The target was a YybH family protein from Sphingobacterium.

Target sequence: MGNLAEKEITSILQEYANSINTARTDMISSFYTEDGLFMPEGFKTLAKAQLLFKRSGNFFERKEFNITYAIENISIDTDYAFVAAAASTSTKDVVSDIVSEKKSQDFFVFRKEAGQWKIFRYMFNNLSTIAS

Starting binder: MKKKGKFMTKSDFFSLFVADAIFNEVFEEAVEELEKKGNKKKIEKVEKELEKEFDEFEKAVDKEEDFKELVKKFEKAANKILEKVKKQ

Structure prediction before any mutation:
Amino acid sequence: MGNLAEKEITSILQEYANSINTARTDMISSFYTEDGLFMPEGFKTLAKAQLLFKRSGNFFERKEFNITYAIENISIDTDYAFVAAAASTSTKDVVSDIVSEKKSQDFFVFRKEAGQWKIFRYMFNNLSTIAS
Amino acid sequence: MKKKGKFMTKSDFFSLFVADAIFNEVFEEAVEELEKKGNKKKIEKVEKELEKEFDEFEKAVDKEEDFKELVKKFEKAANKILEKVKKQ
Repeated sequence: MGNLAEKEITSILQEYANSINTARTDMISSFYTEDGLFMPEGFKTLAKAQLLFKRSGNFFERKEFNITYAIENISIDTDYAFVAAAASTSTKDVVSDIVSEKKSQDFFVFRKEAGQWKIFRYMFNNLSTIAS
Repeated sequence: MKKKGKFMTKSDFFSLFVADAIFNEVFEEAVEELEKKGNKKKIEKVEKELEKEFDEFEKAVDKEEDFKELVKKFEKAANKILEKVKKQ
């Protein structure tokens, strides 16, 4: 268990969120292990190889979407880390200027792959909606 | 009176990941079928048909419709295109 590993994982989560927020969809799959899985609530599981984003990449650029992660619990074992996070997502209605914020309970398993922490499993479930 | 815009959930946003995956998987399978049958000239037509369906999905997303149902509808439309390719 190391302070360094926790800092590395925190940084990777921030970079992952930033890639989404800036529509760098070309980088998203690189955060996953070769056998990594993304398991979004309500939709089928996607393997790393399915995260190509050839079509939706331009679509991402047109959407105003922001996600941040706050780590609530992290447990690190030799080659695995288990992260419970609160995710906040926000969108802004450009017509009304109303901001909608939504929260989810997110869970990541990180695993070292070639000496680097990568996402092995990522899933979430949605919680309550917060309106401004 | 201002028009209310769209509020996108995390699941709604990530449905785009799923739709992209469906497009790519269906197109790759259609190309394999067309090449096996010697119909490489039809690849561009199939791609345009899939793009038209994806454009309809995108337009529906902009209208604040049920994203889960939209992905199912796109998947169904994409698979119909693939069935036609398999039947020639």

All structures and binding changes here were computed, and none was measured in the lab.

## Candidate 1

Carrying F17K+A21G+E58R, the binder was predicted to bind more weakly than the template, meaning the best design so far (here the starting one). The complex could not be modelled reliably, so the new contacts were unknown. Binder Phe17 had lain against target Ile28, Phe38, Phe53 and Phe60, a greasy site probably ill-suited to lysine. Binder Ala21 had grazed target Leu46 and Gln50, and binder Glu58 had touched target Phe59.

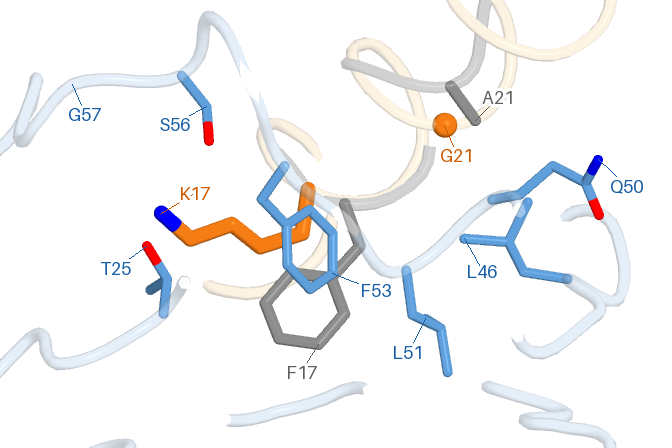
F17K and A21G near target Leu46, Gln50 and Phe53, with old side chains gray, new ones orange and target residues blue. The close-ups each come from a single predicted structure, whose polar contacts are dashed; the text counts only contacts that most of the models share.

## Candidate 2

S15D+E58F likely worsened binding, and again gave no trustworthy complex. Binder Ser15 and Glu58 had rested against target Phe43 and Phe59, respectively. A charged aspartate beside Phe43 may have been costly, but the swaps were not tested separately.

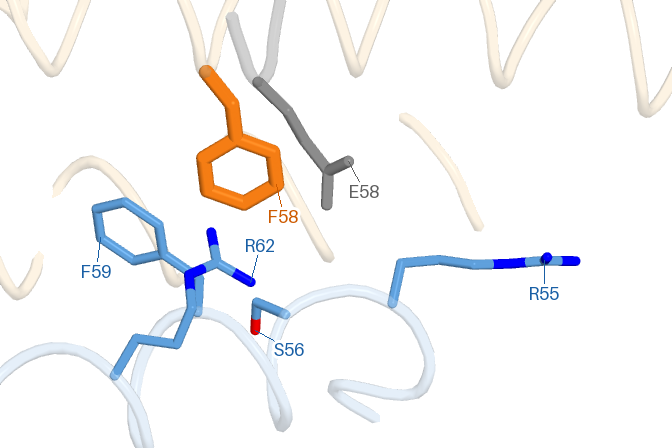
E58F with target Arg55, Phe59 and Arg62.

## Candidate 3

The predicted verdict on G5N+F57L was an improved binder, which became the template. Neither new residue touched the target consistently, and loop position 5 lost its backbone hydrogen bond to target Asp93. Binder Phe13 shifted from target Ile20 toward Phe59 and Thr91, while binder Phe14 reached target Phe60. Any benefit seemed indirect.

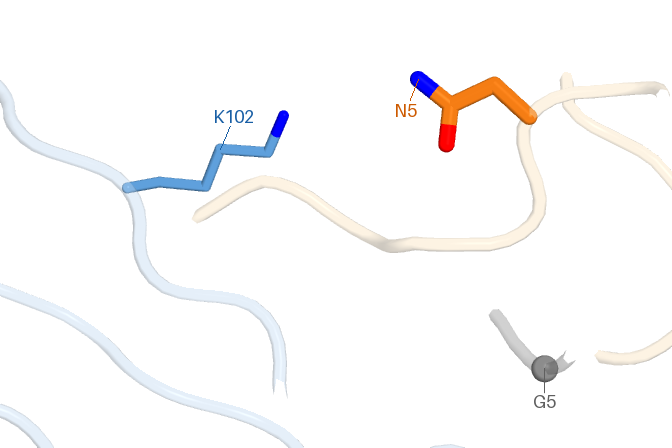
G5N near target Lys102, with the old binder laid onto the new pose.

## Candidate 4

With F17L, the modelled interface was poorer than the template's. In the binder's first helix, Phe17 had touched target Thr25, Phe38, Phe53, Ser56 and Phe60; leucine kept only Phe53 and Phe60. In this design, the smaller side chain apparently underfilled the aromatic pocket.

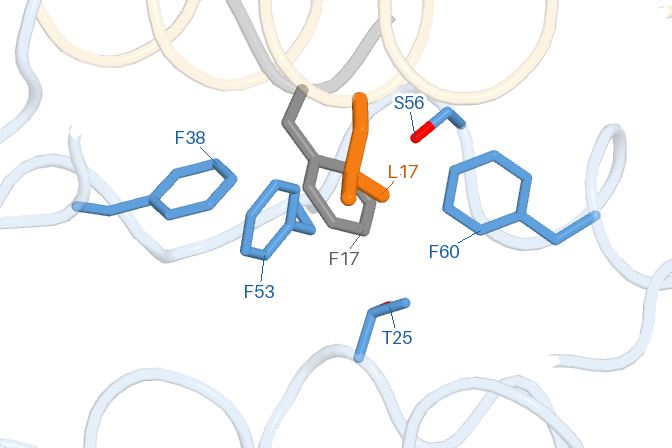
F17L among target Thr25, Phe38, Phe53, Ser56 and Phe60.

## Candidate 5

Carrying F13A+L16V, the binder formed a stronger predicted interaction, and both swaps were kept. Binder Phe13 had spanned target Phe59, Phe60, Lys63, Phe65 and Thr91, whereas alanine met only Phe65. Binder Met8 now reached target Lys63 and Thr91, perhaps using the vacated room. Binder Val16 stayed against target Ser56 and Phe59, without the earlier backbone hydrogen bond.

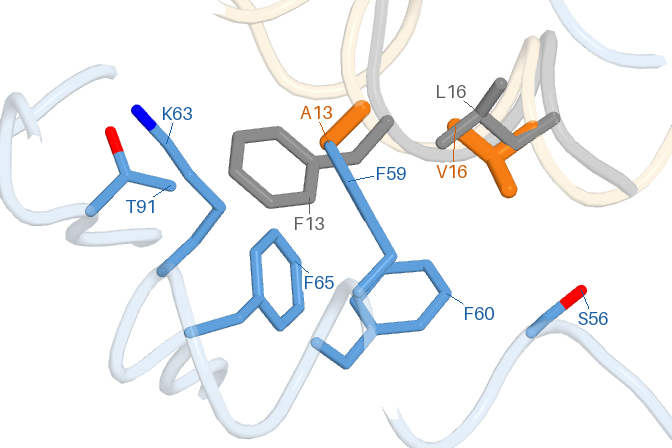
F13A and L16V with target Ser56, Phe59, Phe60 and Phe65.

## Candidate 6

K10A likely weakened binding. Near the start of the first helix, binder Lys10 had hydrogen-bonded to target Ser104 and Tyr122 and formed a salt bridge with Asp106. Alanine only brushed the target, presumably leaving these polar strand residues without a partner.

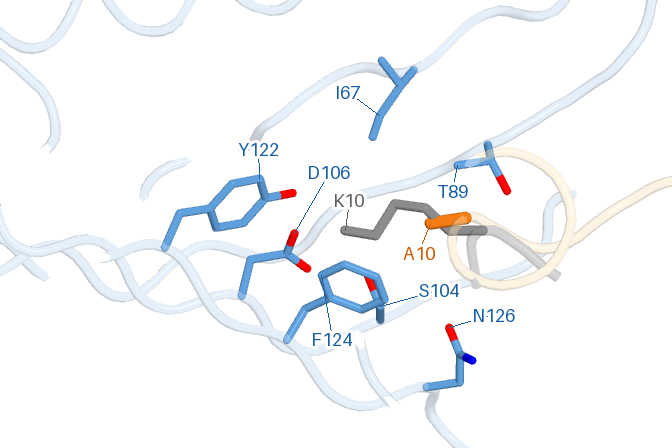
K10A with target Ser104, Asp106, Tyr122 and Phe124.

## Candidate 7

For K10R+F17L, the predicted verdict was an impaired binder. Binder Arg10 kept the bonds to target Ser104 and Asp106 but missed Tyr122, while binder Leu17 lost target Phe38 and Ser56 and gained Ile28. Since F17L had already hurt alone, arginine's own effect remained uncertain.

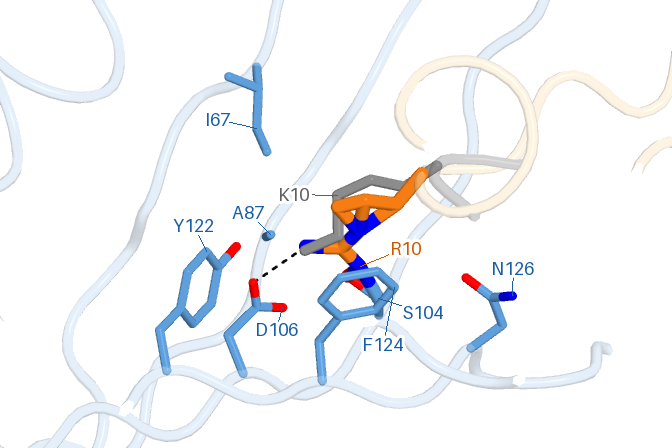
K10R with target Ser104, Asp106 and Tyr122.

## Candidate 8

With K10Q, the modelled interface was better, giving a new template. Binder Gln10 hydrogen-bonded to target Ser104, Asp106 and Tyr122 and added contact with Ile67. Binder Thr9 and the Ser11 backbone also gained hydrogen bonds to target Asn126. An amide can both donate and accept hydrogen bonds, and that fit apparently mattered more than lysine's charge.

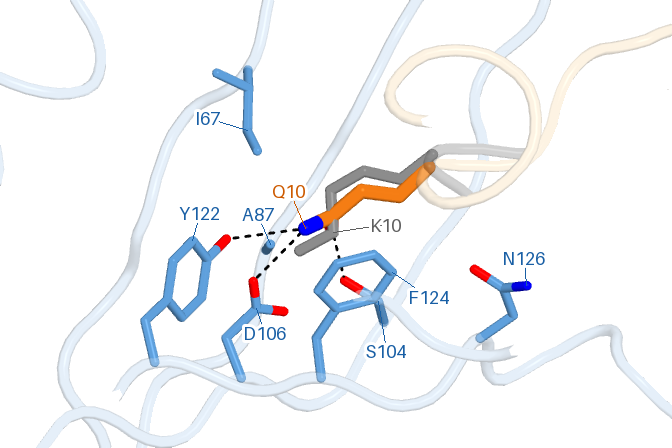
K10Q with target Ile67, Ser104, Asp106 and Tyr122.

## Candidate 9

Carrying A21F+E25G+K68R, the binder was predicted to bind far more weakly. Binder Gly25 gave up glutamate's salt bridge to target Lys44 and hydrogen bond to Gln50, and glycine also tends to destabilize helices. Binder Phe21 added contact with target Lys44, and binder Arg68 bonded to the target's Gly42 backbone, but these gains evidently did not compensate.

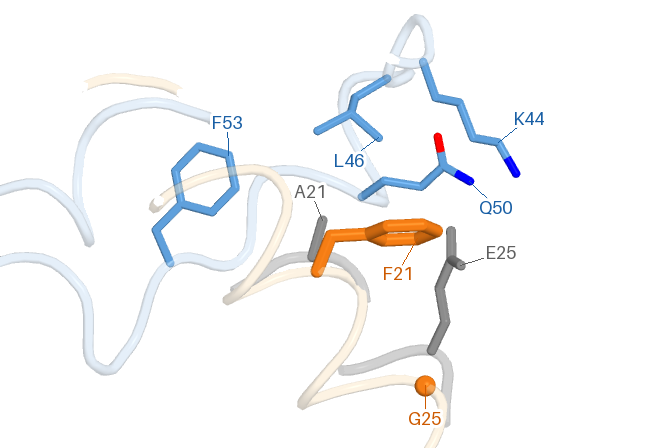
A21F and E25G with target Lys44, Leu46 and Gln50.

## Candidate 10

F23W+F54L+V71Y likely made binding worse. All three kept their partners: binder positions 23 and 54 against target Arg55, and 71, in the third helix, against target Phe43. Elsewhere, binder Thr9 lost its hydrogen bond to target Asn126, and binder Glu25 its salt bridge to target Lys44. No single swap could be blamed.

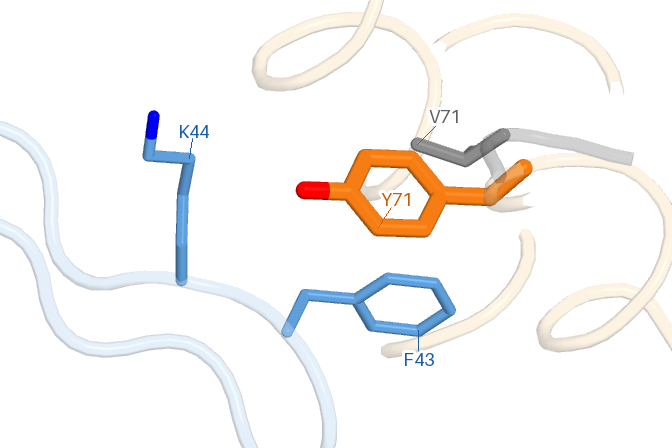
V71Y beside target Phe43 and Lys44.

## Candidate 11

The predicted verdict on S15M+D20W was a severely impaired binder. Binder Asp20 had hydrogen-bonded to the backbone of target Lys54, Arg55 and Ser56 and to the Ser56 side chain, and formed a salt bridge with Arg55. Tryptophan retained only contact with target Phe53. Binder Met15 still met target Phe43, so losing the carboxylate's network was the likelier cause.

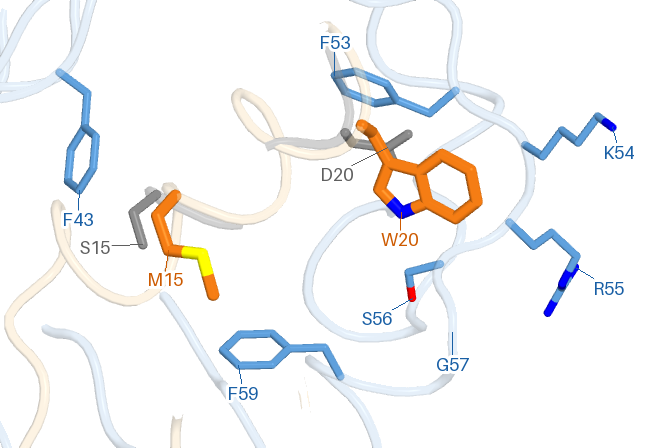
D20W and S15M with target Phe43, Phe53, Lys54, Arg55 and Ser56.

## Candidate 12

With F7Y+F14A+E25F, the modelled interface fell below the template's. Binder Phe14 had nestled among target Ile20, Phe38, Phe60, Phe65 and Phe124; alanine reached only Phe124, probably leaving a cavity. Binder Phe25 lost glutamate's bonds to target Lys44 and Gln50. Either loss could have outweighed binder Tyr7's new hydrogen bonds to target Thr89 and Lys102.

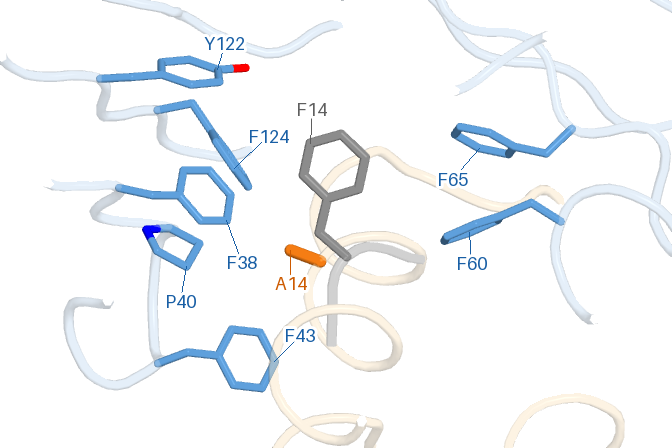
F14A among target Phe38, Phe60, Phe65 and Phe124.

## Candidate 13

Carrying D62E, the binder formed a weaker predicted interaction. In the second helix, binder Asp62 had made salt bridges to target Arg62 and Lys63, but glutamate held only Arg62. The charge was unchanged, so the extra length probably misplaced it.

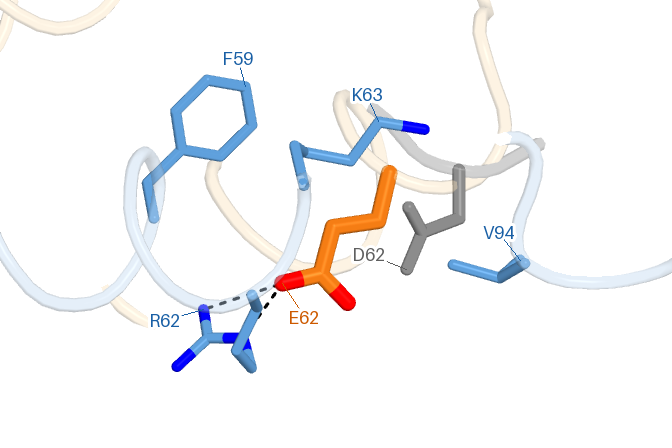
D62E with target Arg62 and Lys63.

## Candidate 14

F23Y likely left binding unchanged and was not kept. Either ring at binder position 23 lay against target Arg55, and the added hydroxyl found no evident partner.

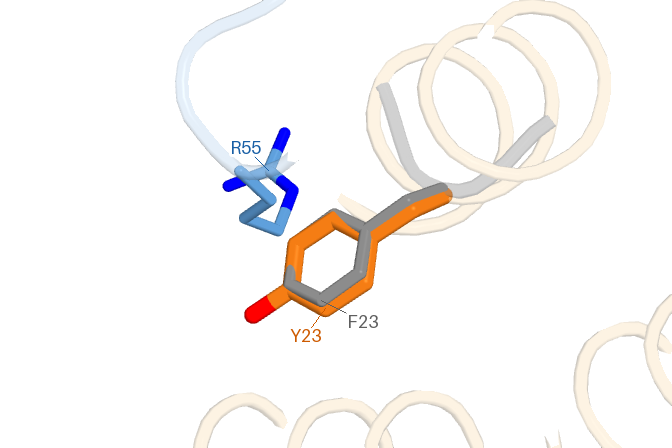
F23Y beside target Arg55.

## Candidate 15

For I22A+F54W+E58Q, the predicted verdict was an improved binder, and it became the template. Binder Trp54 stayed against target Arg55, where a broader ring might suit the flat, charged guanidinium group. Binder Gln58 hydrogen-bonded to target Arg62, replacing a backbone bond, and Ala22 shed only a marginal contact with target Lys44. Binder Phe14 and Phe67 also reached target Tyr122 and Phe59, respectively. The swaps' individual shares were unresolved.

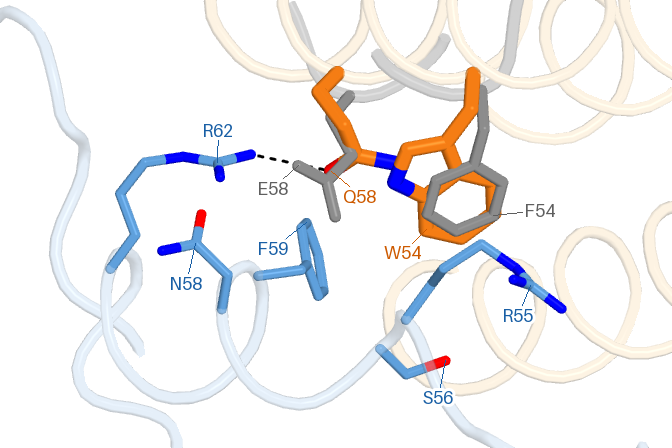
E58Q and F54W with target Arg55, Phe59 and Arg62.

## Candidate 16

With F7L+F17L, the modelled interface was about equal to the template's, so neither swap was kept. Binder Leu7 added target Lys102 to its Ser100 contact. This time binder Leu17 retained target Thr25, Phe38, Phe53 and Phe60, trading Ser56 for Ile28. Leucine's fit may have depended on its surroundings, or F7L may have offset a loss.

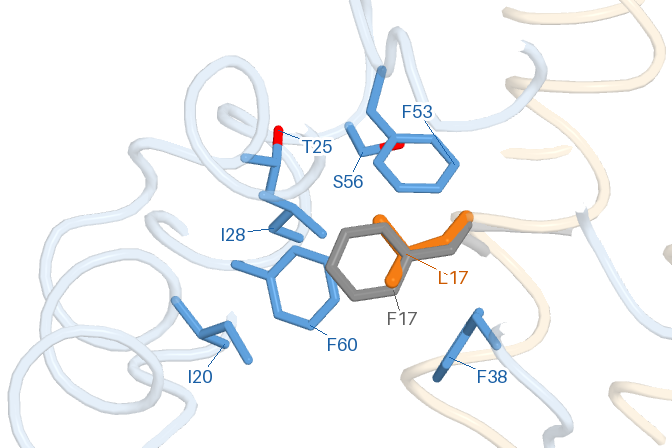
F17L among target Thr25, Ile28, Phe38, Phe53 and Phe60.

## What the target favored

Candidate 15 was best overall, with a confidently modelled interface and far better predicted binding than the start. It carried G5N+K10Q+F13A+L16V+I22A+F54W+F57L+E58Q.

Final binder: MKKKNKFMTQSDAFSVFVADAAFNEVFEEAVEELEKKGNKKKIEKVEKELEKEWDELQKAVDKEEDFKELVKKFEKAANKILEKVKKQ

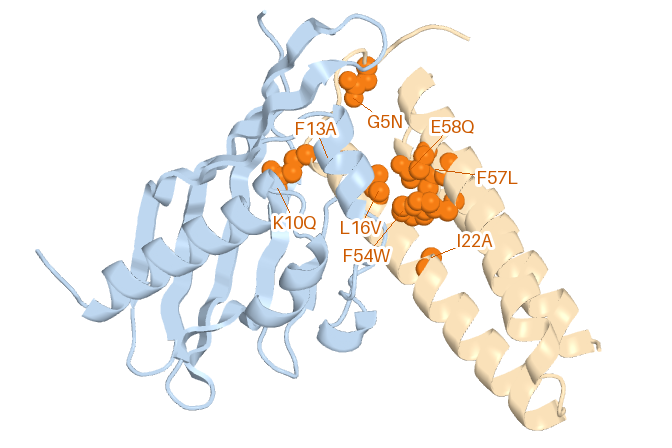
The final complex, target pale blue and binder pale orange, with side chains that differ from the start as orange spheres.

The predictions favored a first helix that placed binder Phe14 and Phe17 in the hydrophobic site around target Phe38 and Phe60, with smaller residues at binder positions 13 and 16. Polar anchors flanked this core: binder Gln10 for target Ser104, Asp106 and Tyr122, and binder Asp20 for the target's Lys54 to Ser56 stretch.

At the edges, they favored binder Glu25 near target Gln50, aromatic rings at binder positions 23 and 54 against target Arg55, and the short binder Asp62 between target Arg62 and Lys63.

The clearest binder swaps to avoid, each predicted to hurt alone, were alanine at 10, glutamate at 62 and, depending on context, leucine at 17. Shrinking Phe14, putting a charge at 17 and replacing Asp20 or Glu25 also looked unfavorable, though these were seen only alongside other swaps.